Target: PhiH1 repressor-like protein, from Halobacteria: MKPVDDQILELMRDEGNLTPRAVDDFGVAVSDYAGDRFSVLRRYGLVERISRGLYRLTDDGRAYLDEELDAAELEPVE
Starting nanobody, numbered sequentially: QVQLVETGGGLVQAGGSLRLSCAASGNTDSIFASGWYRQAPGKQRELVAAINTNDLTGYADSVQGRFTISRDNAKNAVYLQMNSLTPEDTAVYFCNAEVDDPDRPGFSIKYWGQGTQVTVSS

Predicted starting complex, target first:
Amino acid sequence: MKPVDDQILELMRDEGNLTPRAVDDFGVAVSDYAGDRFSVLRRYGLVERISRGLYRLTDDGRAYLDEELDAAELEPVE
Amino acid sequence: QVQLVETGGGLVQAGGSLRLSCAASGNTDSIFASGWYRQAPGKQRELVAAINTNDLTGYADSVQGRFTISRDNAKNAVYLQMNSLTPEDTAVYFCNAEVDDPDRPGFSIKYWGQGTQVTVSS
């Protein structure tokens, strides 16, 4: 997890479902970099892909932002 | 339509440096972001670095601090300065450019170059 990952999740909570292009347009991360971070966030179960290039915040993603501790307490495989 | 041509690849010893260039032509005013990817034999293509027209950048963890992406808007060019190279950096490097998809608001179209080989010997 990186600081930009929290920013993407917060943006999704505020704005709704996002594409990497939309993350770029909001000035949070360059489009291809945001796409790479979406893949990571999906592996943690914090977002899900609802169609090619379009992502939605999951219930776990909302819980992470609202009530969970920081990213270091997510179950990293390592 | 956008065409991309990579140059600057080659053979270099570990610890060395290379600078890759990506020249864009065609409808270059429509490009909002560019990037470098690489693919080693038997591996998936991976993002190396990305930059947008506001000069925001992002880097893969494996290259952070060693590689620098930059652009020259007047030349329609994007560069990748690669320092402190190791054999793990050996791959074909591809540049891409992203353009807004006129048929799908909020989505983009990616254009790719043909790739340039970088080989780092120990």

Every structure and every verdict below comes from computation, with predicted interface scores standing in for affinities that nobody has measured.

## Round 1: F32->Q + E98->Y

Two binder residues change together. F32, in CDR1, lies against the target's R21, D24 and S31. E98, in CDR3, hydrogen-bonds to S31 and to the backbone of D32, but its negative charge also sits close to the acidic side chain of D32. The substitutions put a polar glutamine at 32 and a large, uncharged aromatic at 98.

The pair is predicted to be strongly harmful, and the starting design remains the current lead. The model finds no dependable placement for either new side chain, so there are no new contacts to interpret. The round can't say which substitution does the damage.

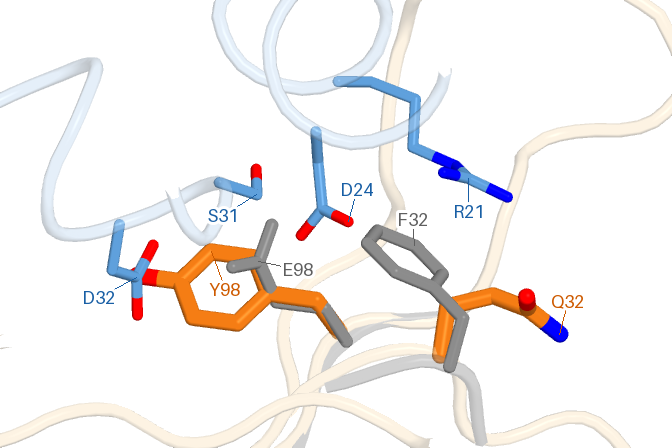
Round 1, F32->Q + E98->Y, with the old side chains in gray, the new ones in orange and target residues R21, D24, S31 and D32 in blue. The close-ups each come from a single predicted structure, whose polar contacts are dashed; the discussion ignores those that don't recur across predictions.

## Round 2: F32->W + F107->T

Position 32 changes again, this time to a larger aromatic. Its partner is F107, a CDR3 residue that rests against T19 and G53 on the target. Threonine there is smaller and more polar.

Predicted affinity falls, and the lead stays as it was. W32 still lies against R21 and S31 but no longer meets D24, while T107 makes no steady contact with the target. Hydrogen bonds from N96 to D32, from E98 to S31 and from the backbone of G106 to T19 also disappear. A likely contributor is the small T107 side chain, which can't cover the surface that phenylalanine did, though W32 may share the blame.

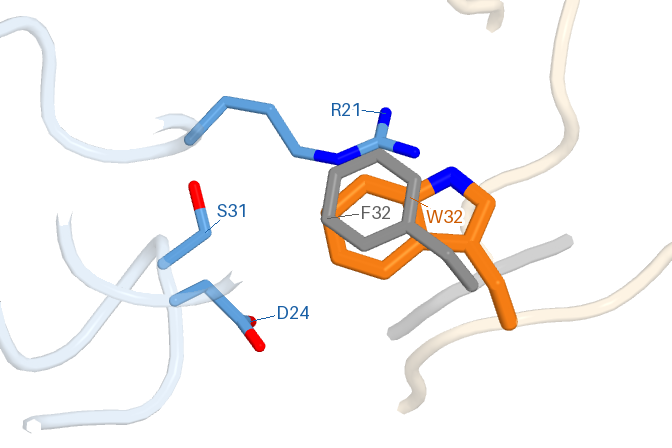
F32->W in round 2, shown with target residues R21, D24 and S31.

## Round 3: A33->S + G58->N

These substitutions fall at two lightly used positions. A33, in CDR1, only grazes D24 and V30 of the target. G58, in CDR2, has no side chain to offer and just brushes V30 and Y33. Serine adds a small hydroxyl, and asparagine adds a polar side chain.

The pair is superior by the score, and both substitutions carry forward into a new current lead. The N58 side chain now hydrogen-bonds to the backbone of V30 and rests against V30 and Y33. S33 still makes only slight contacts, now reaching S31 and D32 as well. The new hydrogen bond at 58 is the more visible gain and probably helps, but the two changes are not separated here.

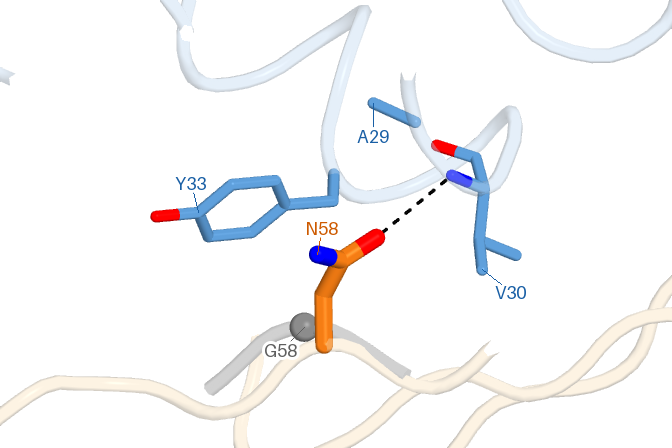
G58->N in round 3, beside target residues A29, V30 and Y33.

## Round 4: F32->H + E98->N

Two familiar positions change on the new lead. F32 still lies against R21, D24 and S31. E98 still hydrogen-bonds to S31 with its charge close to D32. Histidine is a smaller, more polar ring, and asparagine is similar to glutamate in character but carries no charge.

This pair is expected to help, and it becomes the current lead, which now carries H32, S33, N58 and N98. H32 keeps only its contact with R21, so some packing is given up. N98 hydrogen-bonds to D32, and N58 loses its packing against V30 while keeping the hydrogen bond to that residue's backbone. A plausible reason for the gain is that a negative charge no longer faces D32, although the effect of histidine can't be set apart.

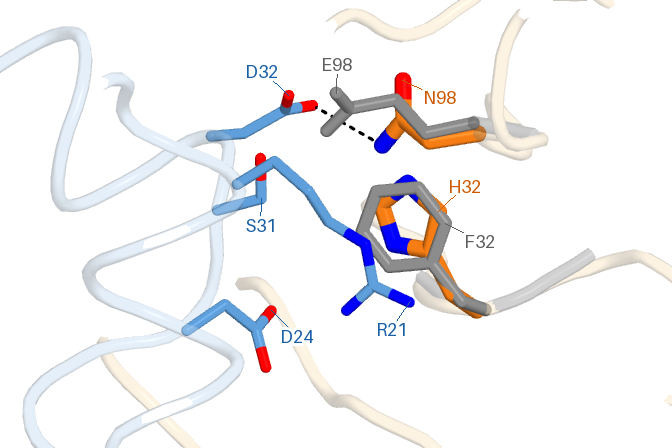
F32->H + E98->N in round 4, with target residues R21, D24, S31 and D32.

## Round 5: S33->D + F107->Y

S33 makes slight contacts with D24, V30 and S31, and F107 rests against T19 and G53. The substitutions place an acid at 33 and add a hydroxyl to the aromatic ring at 107.

The combination is predicted to be harmful, so the lead is unchanged. D33 rests against V30, but its charge sits close to both D24 and D32. Y107 hydrogen-bonds to the backbone of R52 and lies against that residue instead of T19 and G53. H32 gains a hydrogen bond to R21, while Y37, L47 and N52 each lose a packing contact with a target acid. Repulsion between D33 and the two target acids is a reasonable suspect, but Y107 came along with it.

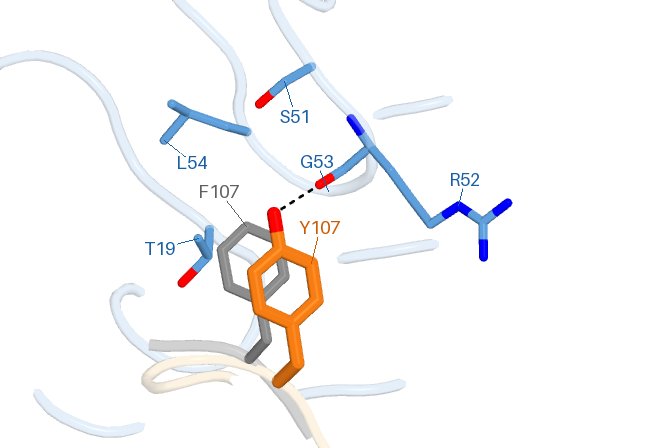
F107->Y in round 5, near target residues T19, S51, R52, G53 and L54.

## Round 6: N96->E + S108->D

Both changes add a negative charge to CDR3. N96 hydrogen-bonds to the target's D32, and S108 only skims R21.

By the score the result is level with the lead, which is kept. E96 loses the hydrogen bond and leaves its charge close to D32. D108 makes only slight contacts, with R21 and S31, and H32 gains a hydrogen bond to R21. Like charges near D32 would be expected to cost something, so the contacts don't fully explain this neutral result; the new bond from H32 may offset part of the loss.

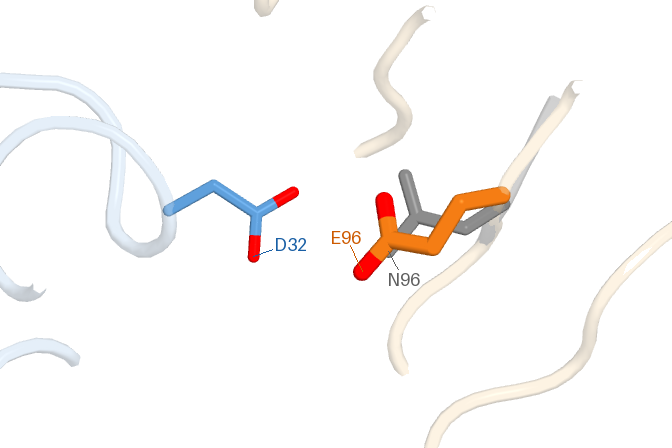
N96->E in round 6, facing target residue D32.

## Round 7: N58->A + S108->L

N58 hydrogen-bonds to the backbone of V30 and rests against Y33. S108 again starts with only a slight touch on R21. Alanine removes the polar group at 58, and leucine puts a greasy side chain at 108.

Predicted affinity drops, and the lead holds. A58 still touches Y33 but has lost the hydrogen bond, and N52 no longer rests against V30. There are gains: L108 lies against R21, H32 reaches D24 and D25, and S33 hydrogen-bonds to S31. They don't make up the difference. The likeliest cost is the missing bond to V30, since alanine has no polar group with which to make it, though L108 is not cleared.

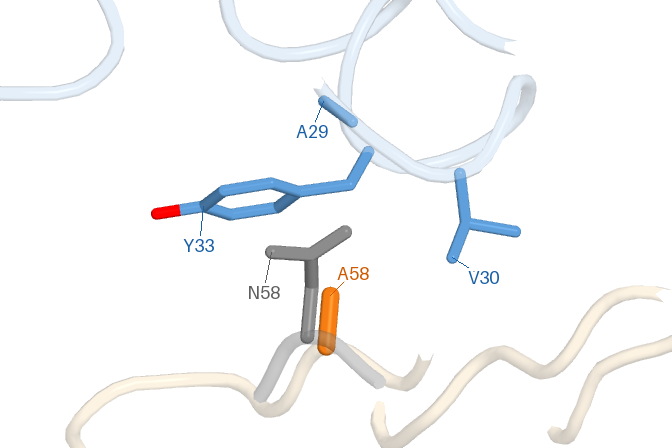
N58->A in round 7, with target residues A29, V30 and Y33.

## Round 8: Y59->E + N96->Y

Y59, near the end of CDR2, barely meets the target's Y33. N96 makes its hydrogen bond to D32. The first substitution swaps an aromatic for an acid, and the second does nearly the reverse, replacing a small polar residue with a large aromatic.

The pair is predicted to be harmless, with no real gain, and the lead stays. E59 touches Y33 as lightly as before. Y96 gives up the hydrogen bond but rests against D32, and N52 loses its packing on D24. Contact with D32 through a larger surface may make up for the lost bond.

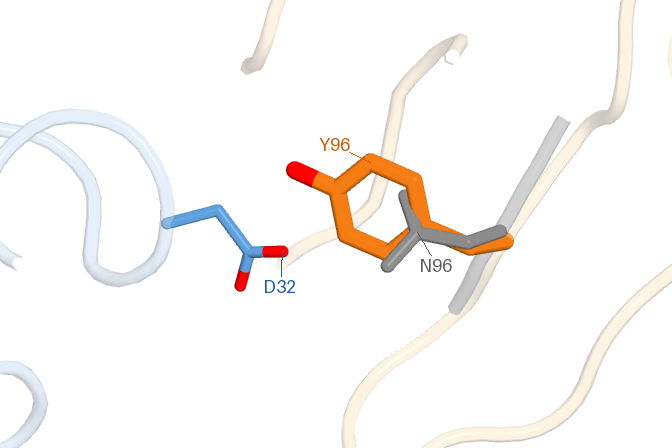
N96->Y in round 8, beside target residue D32.

## Round 9: A50->E + G106->I

A50, in CDR2, is a small residue resting against V30. G106, in CDR3, uses its own backbone to hydrogen-bond to T19. Glutamate brings length and charge to the first position, and isoleucine brings a branched greasy side chain to the second.

This design is inferior by the score, and the lead is retained. E50 lies against V30 and D32 and hydrogen-bonds to the backbone of D32 and Y33, yet its charge is close to that of D32. I106 rests against T19 but loses the backbone hydrogen bond. Y37, L47 and N52 lose packing on the target's acids, while L56 gains contact with G27. The acid at 50 probably pays for its new bonds with repulsion from D32, but I106 could also contribute.

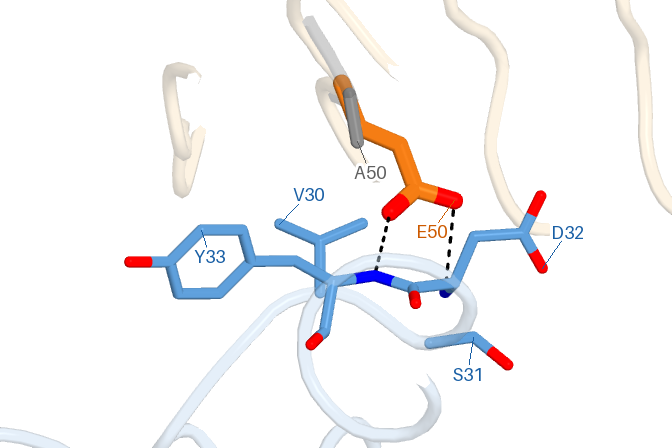
A50->E in round 9, with target residues V30, S31, D32 and Y33.

## Round 10: R104->G + F107->Y

R104 holds its positive charge close to the target's R52, an unfavorable pairing. F107 rests against T19 and G53. Glycine removes the charge, and tyrosine returns at 107 with a different partner.

Predicted affinity barely moves, and nothing is carried forward. G104 has no steady contact with the target. Y107 hydrogen-bonds to the backbone of R52 and lies against R52 and G53. Tyrosine keeps the aromatic ring, which may be why it is tolerated in this setting.

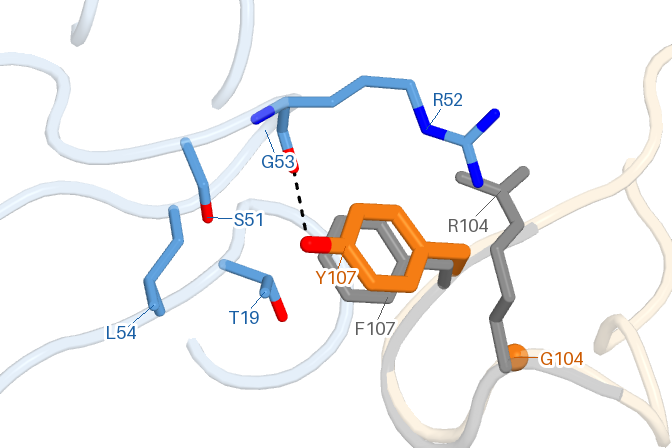
R104->G + F107->Y in round 10, around target residues T19, S51, R52, G53 and L54.

## Round 11: N98->R + G106->L

N98 hydrogen-bonds to D32, and the backbone of G106 hydrogen-bonds to T19. Arginine offers D32 an opposite charge, while leucine adds greasy bulk at 106.

The pair is expected to hurt, and the lead stands. R98 does form a salt bridge with D32 and rests against it, L106 keeps the backbone hydrogen bond to T19, and H32 gains one to R21. R104 also moves out of its unfavorable closeness to R52. On contacts alone this looks like an improvement, so they don't explain the poorer prediction.

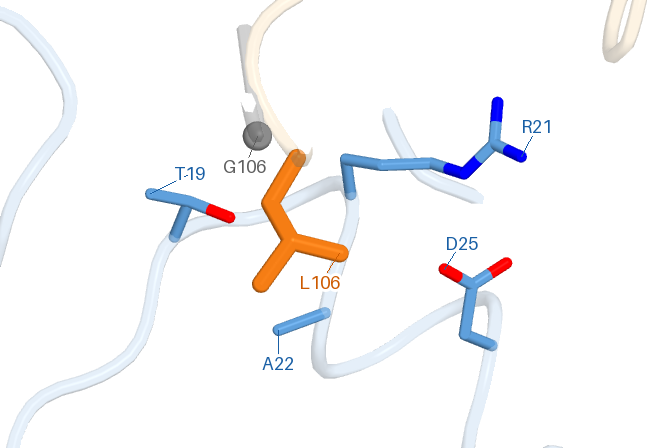
G106->L in round 11, with target residues T19, R21, A22 and D25.

## Round 12: A50->L + L56->F

Both CDR2 residues sit over the loop before D32: A50 rests against V30, and L56 lies against A29 and V30. Each is replaced by something bulkier.

The outcome is predicted to be harmful, leaving the lead in place. L50 touches V30, D32 and Y33, and F56 touches V28 and A29 but leaves V30. Meanwhile Y37 loses its packing on D32, and L47 loses its own on D32 and D36. Added bulk may push these framework residues away from the target, though either substitution could be responsible.

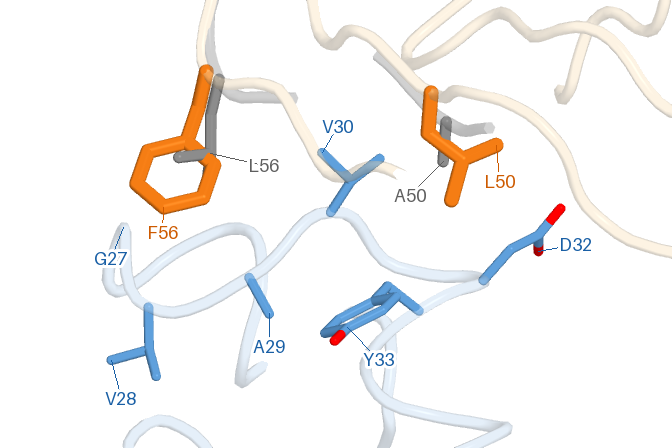
A50->L + L56->F in round 12, over target residues G27, V28, A29, V30, D32 and Y33.

## Round 13: N58->D + P105->A

N58 makes its hydrogen bond to the backbone of V30 and rests against Y33. P105, in CDR3, has no steady contact with the target. Aspartate is nearly the same size as asparagine but charged, and alanine trims the proline.

The score shows no meaningful change, and the lead is kept. D58 repeats both contacts of N58, and A105 is as detached as the proline was. Similar size and a retained hydrogen bond probably account for the tolerance at 58.

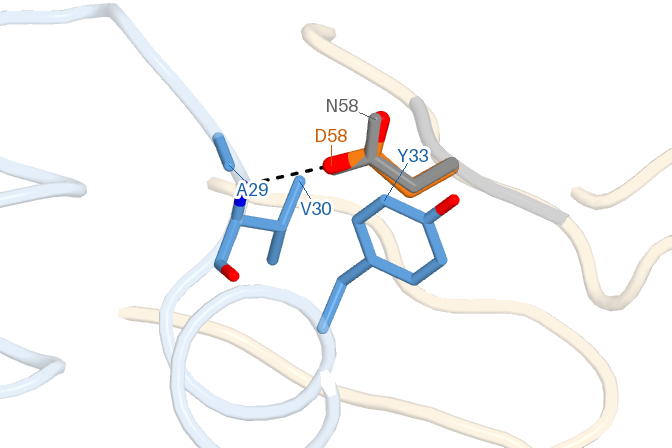
N58->D in round 13, with target residues A29, V30 and Y33.

## Round 14: G106->Q + F107->V

Two neighbors in CDR3 change. The backbone of G106 hydrogen-bonds to T19, and F107 lies against T19 and G53. Glutamine adds a long polar side chain, and valine shrinks the aromatic.

This pair is predicted to be harmless but no better than the lead, which remains. Q106 loses the backbone bond to T19, yet it rests against T19 and L54 and hydrogen-bonds to S51. V107 lies against R52 instead. The new contacts of Q106 may compensate for the smaller side chain next door.

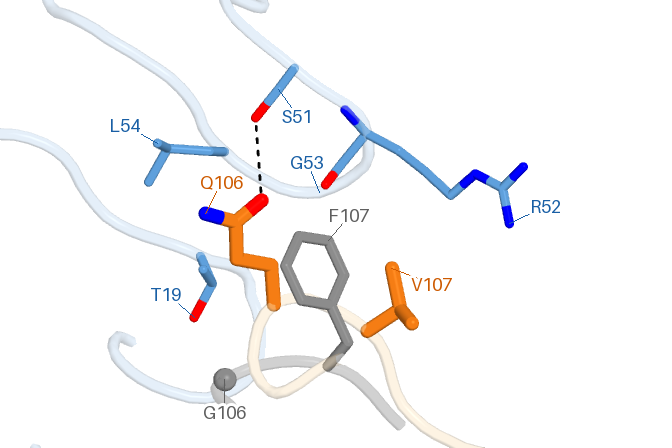
G106->Q + F107->V in round 14, with target residues T19, S51, R52, G53 and L54.

## Round 15: I51->L + D100->Y

I51, in CDR2, only grazes V30. D100, in CDR3, forms a salt bridge with the target's R21. Leucine is a close match for isoleucine, whereas tyrosine removes the negative charge at 100.

Predicted affinity falls sharply, and the lead is untouched. The binder shifts on the target, neither new residue makes steady contact, and H32 loses its packing on R21. Losing the charge that pairs with R21 is the likely main cause, although I51->L has not been tested apart from it.

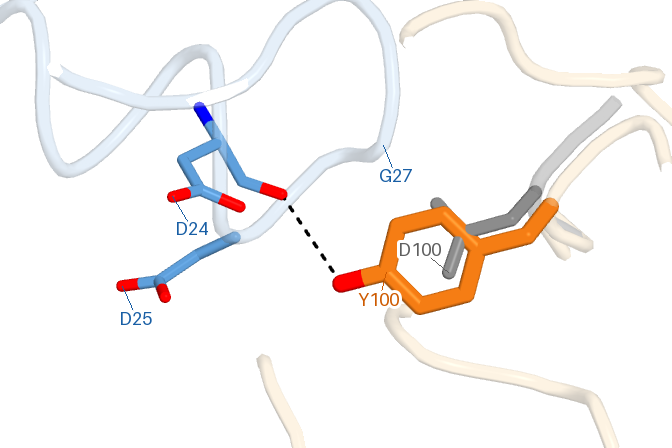
D100->Y in round 15, near target residues D24, D25 and G27.

## Round 16: N58->G + N98->E

Both substitutions restore the starting residues at their positions. N58 hydrogen-bonds to the backbone of V30 and rests against Y33, and N98 hydrogen-bonds to D32.

The double reversal is inferior by the score, so the lead survives. G58 merely brushes V30 and Y33. E98 hydrogen-bonds to S31 with its charge again close to D32, and N52 loses its packing on D24. Losing the bond at 58 and regaining a like charge at 98 both plausibly hurt, in shares that can't be divided.

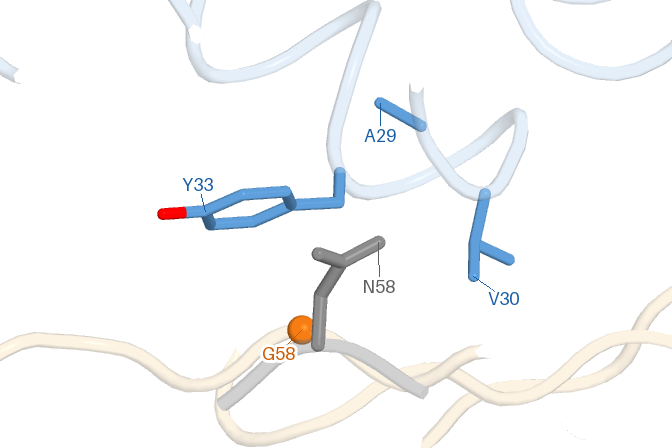
N58->G in round 16, with target residues A29, V30 and Y33.

## Round 17: N58->D + N98->L

The same two positions change once more. N58 has its bond to the backbone of V30 and its contact with Y33, and N98 has its hydrogen bond to D32. Aspartate keeps a polar group at 58, while leucine gives one up at 98.

The prediction is neutral, and the lead is not replaced. D58 again keeps both contacts of N58. L98 rests against D32 without a hydrogen bond. An uncharged side chain at 98 at least avoids repelling D32, which may be why leucine passes.

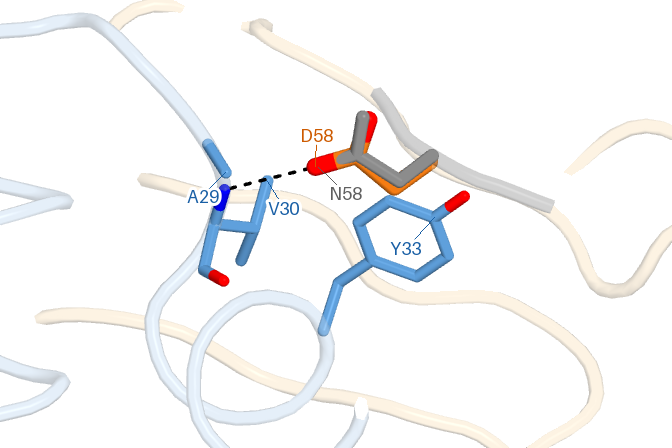
N58->D in round 17, beside target residues A29, V30 and Y33.

## The final design

The best design is the one reached in round 4, carrying F32->H, A33->S, G58->N and E98->N. It is predicted to be far better than the starting nanobody.

Final design: QVQLVETGGGLVQAGGSLRLSCAASGNTDSIHSSGWYRQAPGKQRELVAAINTNDLTNYADSVQGRFTISRDNAKNAVYLQMNSLTPEDTAVYFCNANVDDPDRPGFSIKYWGQGTQVTVSS

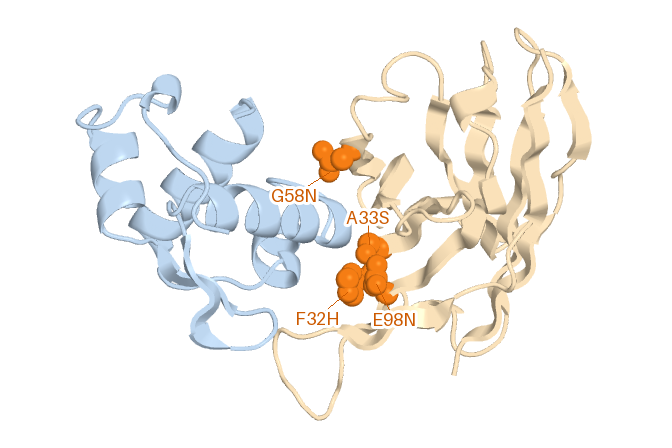
The whole final complex, with the target in pale blue, the binder in pale orange and the side chains that differ from the start as orange spheres.

## What this target wants from a binder

The predictions favor matching the target's charges. D100 pairs with R21, and its loss accompanies one of the largest drops. D61 pairs with K2 and K110 with D32; neither was varied, so keeping them is the cautious choice.

Position 58 wants a polar side chain that can hydrogen-bond to the backbone of V30. Asparagine and aspartate both do so, while alanine and glycine appear only in weaker designs. Position 50 seems to want a small residue, since glutamate and leucine there both came with losses, each alongside another change. L56 is best left alone until a replacement is tested by itself.

Around D32, new acids deserve caution: those at 33, 50 and 98 all came in poorer designs, yet glutamate at 96 was tolerated. At 98, asparagine is the favored choice and leucine is acceptable, while arginine disappointed despite its salt bridge. Position 96 is forgiving.

At 32, histidine against R21 is in the best design, while glutamine and tryptophan came in losing pairs. Position 107 favors phenylalanine, with tyrosine and valine acceptable in some pairings and threonine doubtful. At 106, glycine or glutamine looks safer than isoleucine or leucine. Because every round changed two residues, the most useful next step is to test these preferences one at a time.